# Mutating a minibinder against a bacterial ThiS family protein

The target was a ThiS family protein from bacteria.

Target sequence: MLLKIFLSSTLRKYYPGYESLVGIEYPVDGEISVATLIRTLKLPQERIKIVMVNGAHASLEDILKGDERVALFPPVGGG

Starting minibinder: DNEIYNEIIDLLQMMYGDDSPAAQDVAEEAEEEFIKILEESEKGFSAAKLIRFLRRVKRKYLRRVSRLSRRIVAAFYAIIRRLQ

Backbone model:
């Protein structure tokens, strides 16, 4: 199954080669948690403030079946 | 599921992927404001806030970008229409 992951703002710098029109298409075999996905993608969890799964707010503990749209957002940056 | 947030995310990603640096800059500015809206939306959905946000971003896009994308313009109108 294929997760589609969108990275917002400064999170993009932690994933070299991120393409905004496509996002990250990440195949998974079975279920994984949002936290496991973040770790596997090598994203700094402390830089992720908001998680959206299929357009709804989600938490790090939520389990992904493998076909969701996941959008990750950083804290609002202080200029 | 709230498809409207997915549609706004798609719109911002289209602007980031546009060849125009002006479109990318508009998207970057909009994303910071959108994050604040998402934080507040845990307490309740506000179509009015999203409409005001989208109109503001659309105005910046139309003003600053010389080569407009039909897909981006259409997306602004479609999302705003759904919220009304």
């Amino acid at each position: 199954m294929l997760l589609k992951i969108f990275l917002s703002s400064t999170l993009r710098k932690y994933y070299p080669g991120y393409e905004s029109l496509v996002g990250i298409e990440y195949p998974v075999d079975g279920e994984i948690s949002v936290a496991t996905l973040i770790r596997t993608l090598k994203l700094p969890q402390e830089r992720i403030k908001i998680v959206m799964v299929n357009g709804a707010h989600a938490s790090l503990e939520d389990i992904l079946k493998g076909d969701e749209r996941v959008a990750l957002f950083p804290p609002v940056g202080g200029g | 599921d709230n498809e409207i947030y997915n549609e706004i995310i798609d719109l911002l990603q289209m602007m980031y992927g546009d060849d125009s640096p002006a479109a990318q800059d508009v998207a970057e500015e909009a994303e910071e404001e959108f994050i604040k809206i998402l934080e507040e939306s845990e307490k309740g959905f506000s179509a009015a806030k999203l409409i005001r946000f989208l109109r503001r971003v659309k105005r910046k896009y139309l003003r600053r970008v010389s080569r407009l994308s039909r897909r981006i313009v259409a997306a602004f109108y479609a999302i705003i229409r759904r919220l009304q």

Every structure and every change in binding described here came from a computer prediction, not from an experiment.

## Step 1: Binder positions 6 and 16

We begin with Asn6→Trp/Tyr16→Ala, which was predicted to bind far worse, leaving the starting design as the incumbent. Both mutations lay in the binder's first helix. Asn6 had hydrogen-bonded to the backbone of target Gly55; tryptophan gave that up and spread toward target Val70 and Ala71. Alanine, meanwhile, lost the tyrosine's hydrogen bond and packing with target Arg12. Either could have contributed.

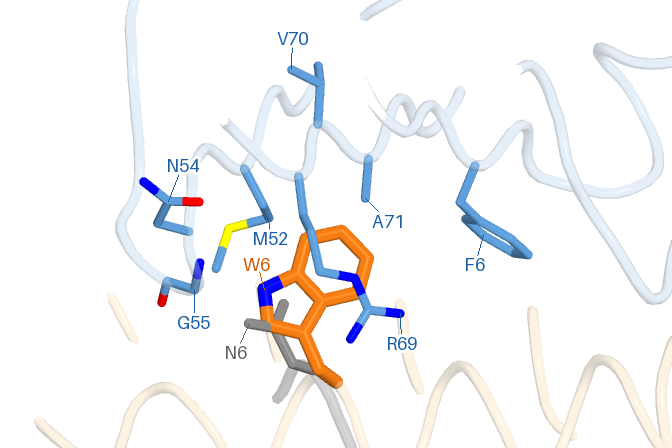
Asn6→Trp near target Gly55, Arg69 and Ala71, with the old side chain gray, the new one orange and target residues blue. In every panel, a dashed line is a polar contact in that particular model; the description keeps to bonds found in a majority of the models.

## Step 2: Binder position 42

Glu42→Arg left the modelled interface about the same and was not kept. In the second helix, glutamate and arginine both rested against target His57. Reversing the charge mattered little, which suggests that this contact was not chiefly electrostatic.

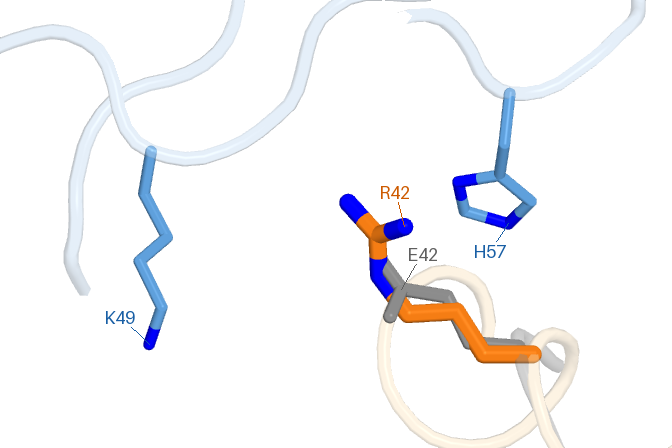
Glu42→Arg beside target Lys49 and His57.

## Step 3: Binder positions 5 and 6

With Tyr5→Phe/Asn6→Met, the modelled interface improved, and this variant became the incumbent. Phenylalanine kept the ring against target Met52, minus the hydroxyl. Methionine traded the Gly55 hydrogen bond for packing along target Asn54, Gly55 and Arg69. Further along, binder Gln13 picked up hydrogen bonds to the backbone of target Leu21 and Val22. The less polar side chains may have fitted better, but we cannot divide the credit.

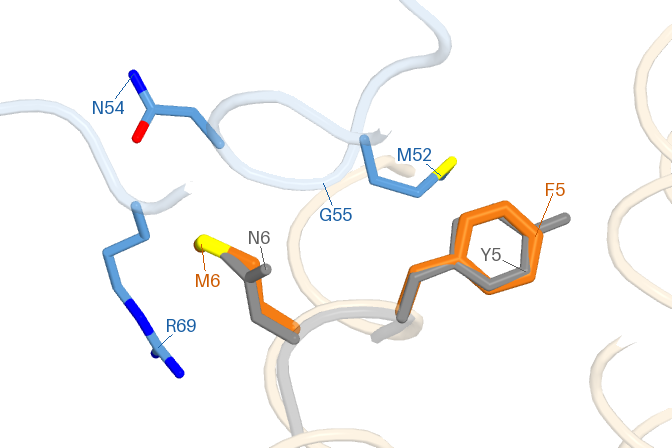
Tyr5→Phe/Asn6→Met with target Met52, Asn54, Gly55 and Arg69.

## Step 4: Binder positions 6 and 13

Met6→Phe/Gln13→Ile was expected to be a weaker binder, so the incumbent stayed. Phenylalanine touched the same residues as methionine. Isoleucine still packed against target Phe6 and Leu21, but without glutamine's amide it could not hydrogen-bond to the Leu21 and Val22 backbone. That loss is a plausible cause, though the new ring may also have hurt.

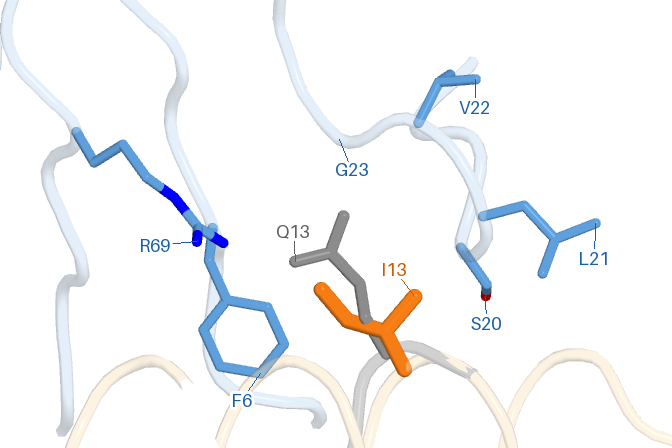
Gln13→Ile among target Phe6, Leu21 and Val22.

## Step 5: Binder position 14

Predicted binding was essentially unchanged by Met14→Arg, which was set aside. Old and new side chains only grazed target Leu21, so this first-helix position probably lay too far toward the edge for a charge to matter.

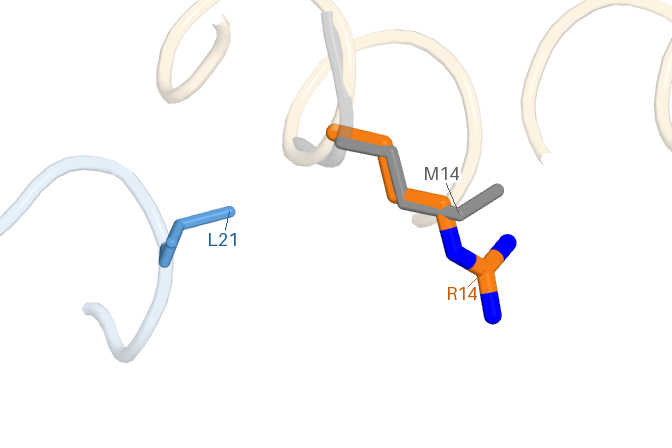
Met14→Arg near target Leu21.

## Step 6: Binder positions 14 and 35

Under Met14→Val/Ile35→Trp, the modelled interface deteriorated sharply, and neither mutation was kept. Valine, like methionine, hardly reached target Leu21. In the second helix, however, Ile35 had nestled against target Phe73, Pro74 and Val76, and tryptophan retained only Phe73. An oversized ring on that nonpolar patch is the likelier culprit, although valine's poor helix propensity could have added to the damage.

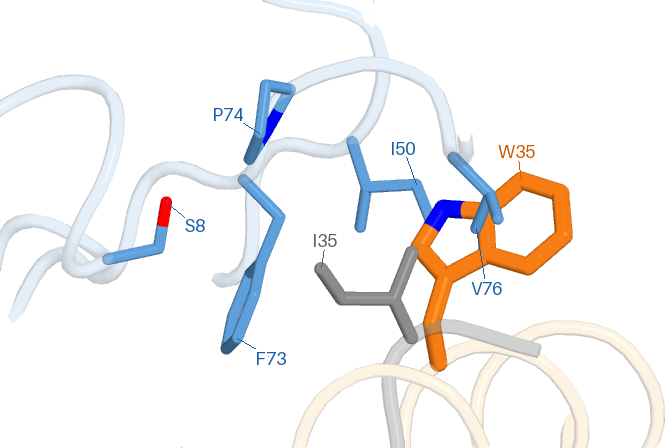
Ile35→Trp with target Phe73, Pro74 and Val76.

## Step 7: Binder position 42

Glu42→Lys made no appreciable difference to predicted binding, and the incumbent stood. Lysine leaned on target His57 just as glutamate and arginine had. Apparently a long, flexible side chain of either charge would do.

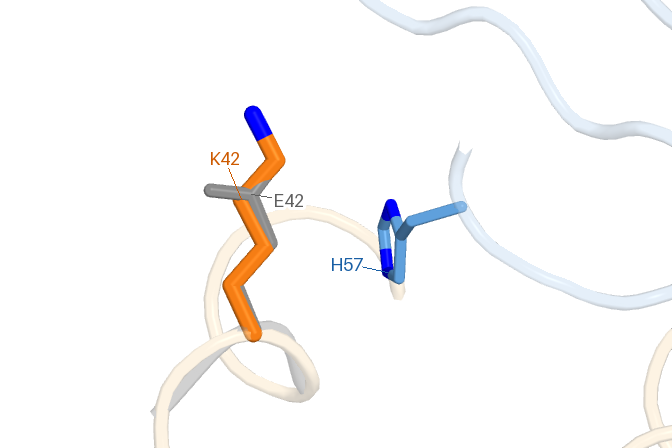
Glu42→Lys against target His57.

## Step 8: Binder position 6

Met6→Trp, on its own, was predicted to bind worse and was dropped. Tryptophan kept methionine's neighbours and added target Val70 and Ala71, so why the decline? Notice that binder Gln13 lost its hydrogen bonds to the Leu21 and Val22 backbone. Perhaps the bulky ring shifted the first helix, gaining contact locally at a cost further along.

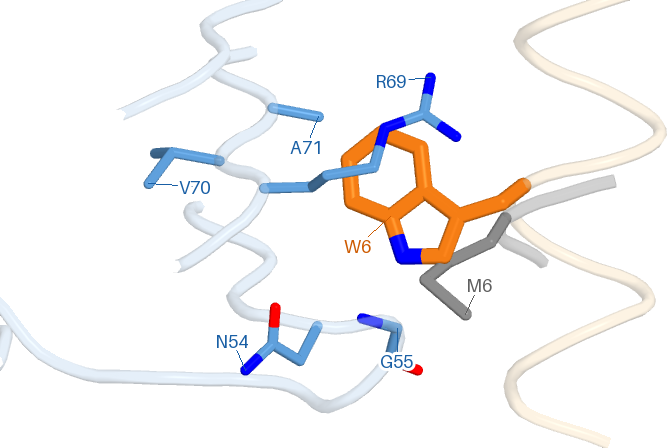
Met6→Trp with target Asn54, Gly55, Arg69, Val70 and Ala71.

## Step 9: Binder positions 28 and 31

Glu28→Lys/Glu31→Thr was expected to be a much weaker binder and was discarded. The variant could not be placed reliably, so we can reason only from what was removed. In the second helix, Glu28 had merely brushed target Ser9, whereas Glu31 had hydrogen-bonded to target Ser8 and the Ser9 backbone. Threonine was probably too short to do that job, though the added lysine may also have interfered.

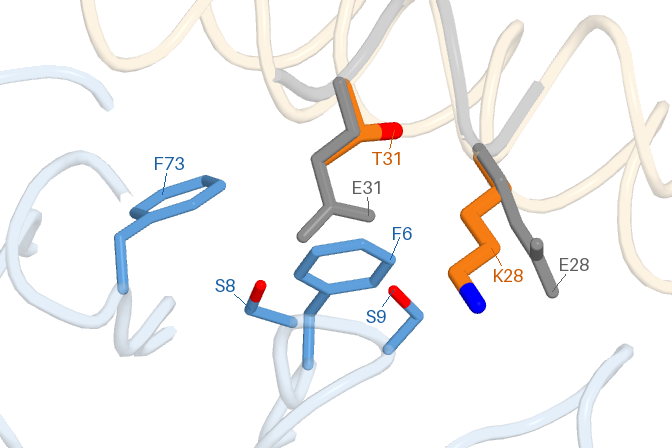
Glu28→Lys/Glu31→Thr, laid onto the earlier design's pose, near target Ser8 and Ser9.

## Step 10: Binder positions 9 and 38

The modelled interface deteriorated with Ile9→Phe/Leu38→Phe, and the incumbent remained. At position 9, the ring added target Met52 and Ala71 to isoleucine's partners, target Phe6 and Phe73. At position 38, it kept target Ile50 and Met52 but left Phe73 for Ala56 and His57. Binder Phe5 also came away from Met52. Together, the rings may have crowded a surface that smaller aliphatic side chains already fitted.

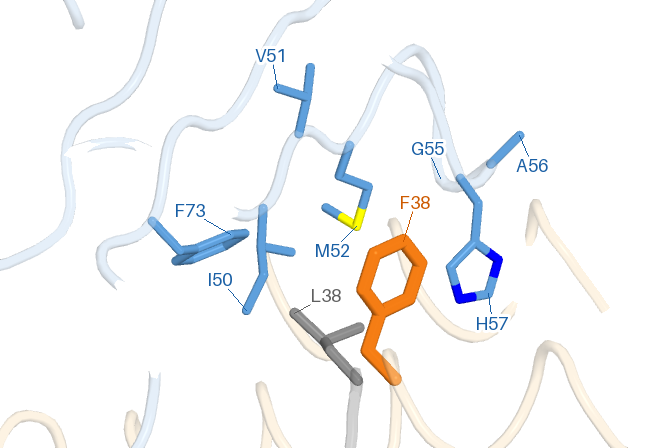
Leu38→Phe among target Ile50, Met52, Ala56, His57 and Phe73.

## Step 11: Binder position 2

Asn2→His was predicted to bind about as well as the incumbent and was not adopted. At the start of the first helix, both polar side chains lay against target Gly55 and Ala56. The imidazole found no new partner.

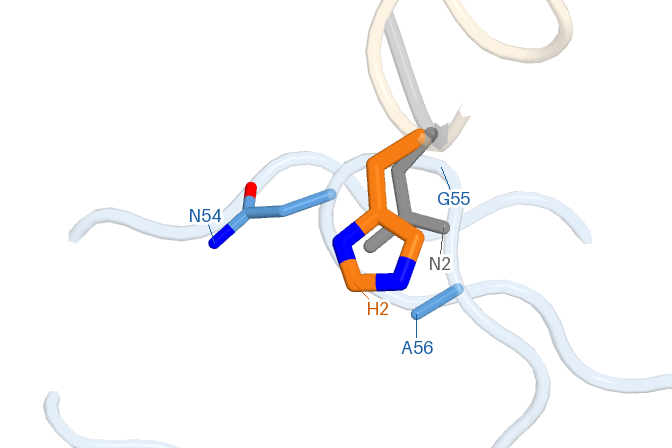
Asn2→His beside target Gly55 and Ala56.

## Step 12: Binder positions 31 and 42

For Glu31→Gln/Glu42→Arg, predicted binding fell steeply, so the incumbent held. No trustworthy pose emerged. Since arginine at position 42, by target His57, had been harmless in the starting design, suspicion falls on position 31. Glutamine has nearly glutamate's shape but no charge, suggesting that the hydrogen bonds to target Ser8 and Ser9 needed a carboxylate.

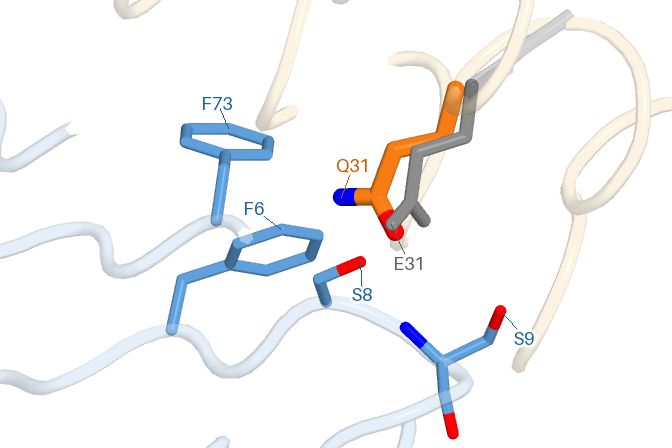
Glu31→Gln, laid onto the earlier design's pose, near target Ser8 and Ser9.

## Step 13: Binder positions 2 and 31

Asn2→Arg/Glu31→Tyr was predicted to bind far worse and went no further. Its position on the target was uncertain. Tyrosine put a bulky, neutral ring where the carboxylate had met target Ser8 and Ser9, which fits the earlier losses at position 31. Still, arginine near target Gly55 and Ala56 was never tested alone.

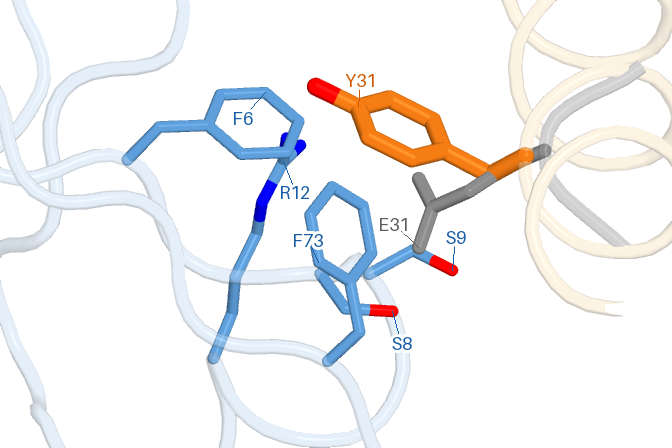
Glu31→Tyr, laid onto the earlier design's pose, near target Ser8, Ser9 and Arg12.

## Step 14: Binder position 10

Asp10→Leu was expected to be a stronger binder and took over as the incumbent. Aspartate had formed a salt bridge with target Arg69; leucine packed against target Phe6 instead. Next door, binder Ile9 shifted from Phe6 toward target Met52 and Ala71. Exposed salt bridges often contribute little, and nonpolar packing, perhaps helped by leucine's preference for helices, seems to have been worth more.

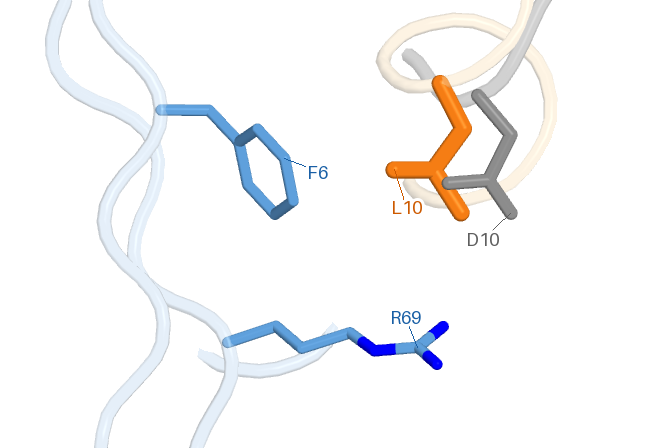
Asp10→Leu with target Phe6 and Arg69.

## Step 15: Binder positions 6 and 16

Met6→Gln/Tyr16→Ala improved the modelled interface, and both mutations were carried forward. Glutamine gave up methionine's contact with target Phe6, kept Asn54 and Arg69, and restored the hydrogen bond to the Gly55 backbone. Alanine surrendered the packing on target Arg12, while binder Leu10 moved from Phe6 to Arg69. Recall that Tyr16→Ala also appeared in step 1, alongside tryptophan. The tyrosine was evidently dispensable here, but neither mutation can claim the gain alone.

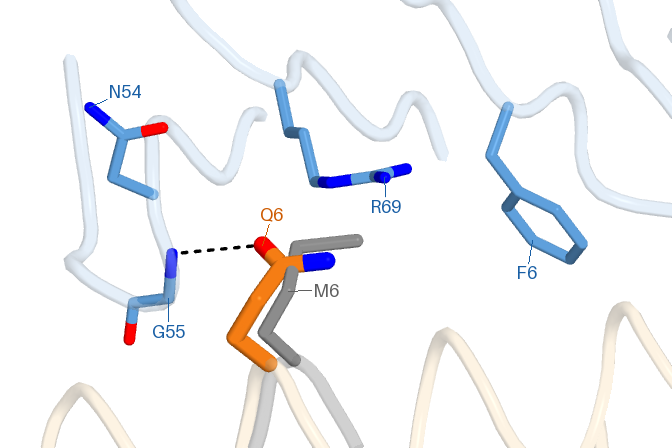
Met6→Gln with target Phe6, Asn54, Gly55 and Arg69.

## Step 16: Binder positions 13 and 38

Gln13→Trp/Leu38→Asp was expected to be a far weaker binder and was rejected. With no dependable pose, the explanation is tentative. Tryptophan removed the amide that had bonded to the backbone of target Leu21 and Val22. Aspartate brought a charge to where leucine had covered target Ile50, Met52 and Phe73. Either might have sufficed.

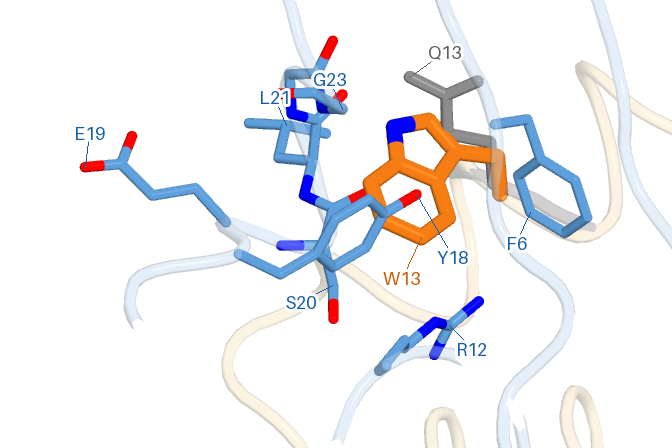
Gln13→Trp, laid onto the earlier design's pose, near target Phe6, Leu21 and Val22.

## Step 17: Binder positions 31 and 38

A large drop in predicted binding followed Glu31→Arg/Leu38→Ile, so the incumbent was retained. Again the placement was unreliable. In the incumbent, Glu31 had bonded to target Ser8 and Ser9 and formed a salt bridge with target Arg12, which an arginine would probably repel. Isoleucine stayed nonpolar, but its different branching may have disturbed the fit against target Ile50, Met52 and Phe73.

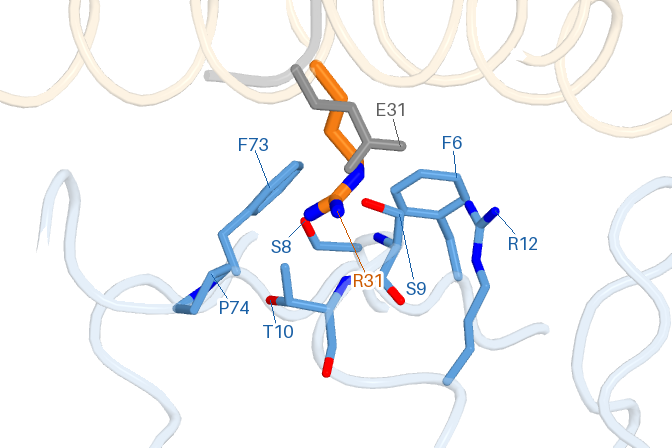
Glu31→Arg, laid onto the earlier design's pose, near target Ser8, Ser9 and Arg12.

## Step 18: Binder positions 9 and 42

With Ile9→Thr/Glu42→Lys, the modelled interface deteriorated greatly, and the incumbent stayed. Ile9 had packed against target Phe6, Met52, Ala71 and Phe73; the smaller, polar threonine scarcely reached that patch. Lysine kept the contact with target His57 and had been neutral in step 7, so the lost hydrophobic packing was the likely cause.

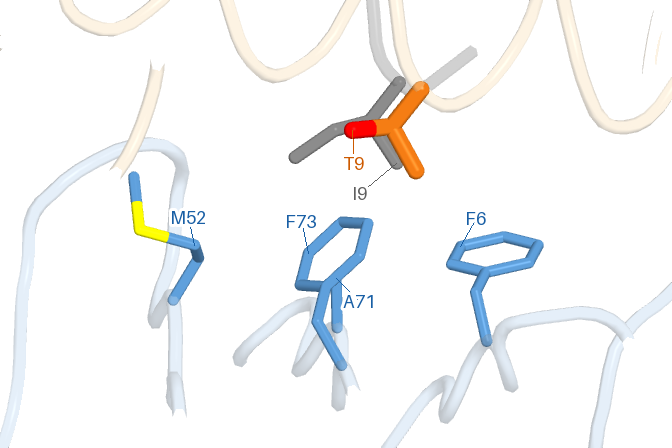
Ile9→Thr with target Phe6, Met52, Ala71 and Phe73.

## The best design

The best design came from step 15 and carried Tyr5→Phe/Asn6→Gln/Asp10→Leu/Tyr16→Ala relative to the start. It was predicted to bind far better than the starting design, with a confidently modelled interface.

Final sequence: DNEIFQEIILLLQMMAGDDSPAAQDVAEEAEEEFIKILEESEKGFSAAKLIRFLRRVKRKYLRRVSRLSRRIVAAFYAIIRRLQ

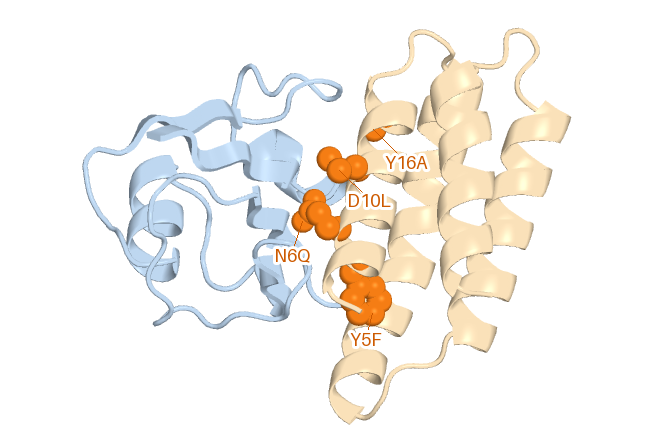
The whole final complex, with the target pale blue, the binder pale orange and side chains that differ from the start as orange spheres.

## What this target wants

So what did the predictions favor? At the centre, they favored medium-sized aliphatic side chains: binder Ile9, Ile35 and Leu38 covered the nonpolar surface around target Phe6, Ile50, Met52, Phe73 and Val76, flanked by binder Phe5 and Phe34. Variants with large rings at 9, 35 or 38, or polar groups at 9 or 38, all lost ground, although each carried another mutation. At binder position 10, leucine beat aspartate despite the lost salt bridge.

Around that centre, the predictions favored specific polar partners. Binder Glu31 offered a carboxylate to target Ser8, Ser9 and Arg12, and every variant replacing it was predicted to bind far worse. Binder Gln13 offered an amide to the backbone of target Leu21 and Val22. At binder position 6, slender, flexible glutamine or methionine accompanied the gains, while aromatic rings looked best avoided.

Finally, binder positions 2, 14 and 42 tolerated the single mutations tried, and position 16 did not need its tyrosine. The predictions favored leaving the aliphatic centre and its polar anchors intact while adjusting the first helix around them.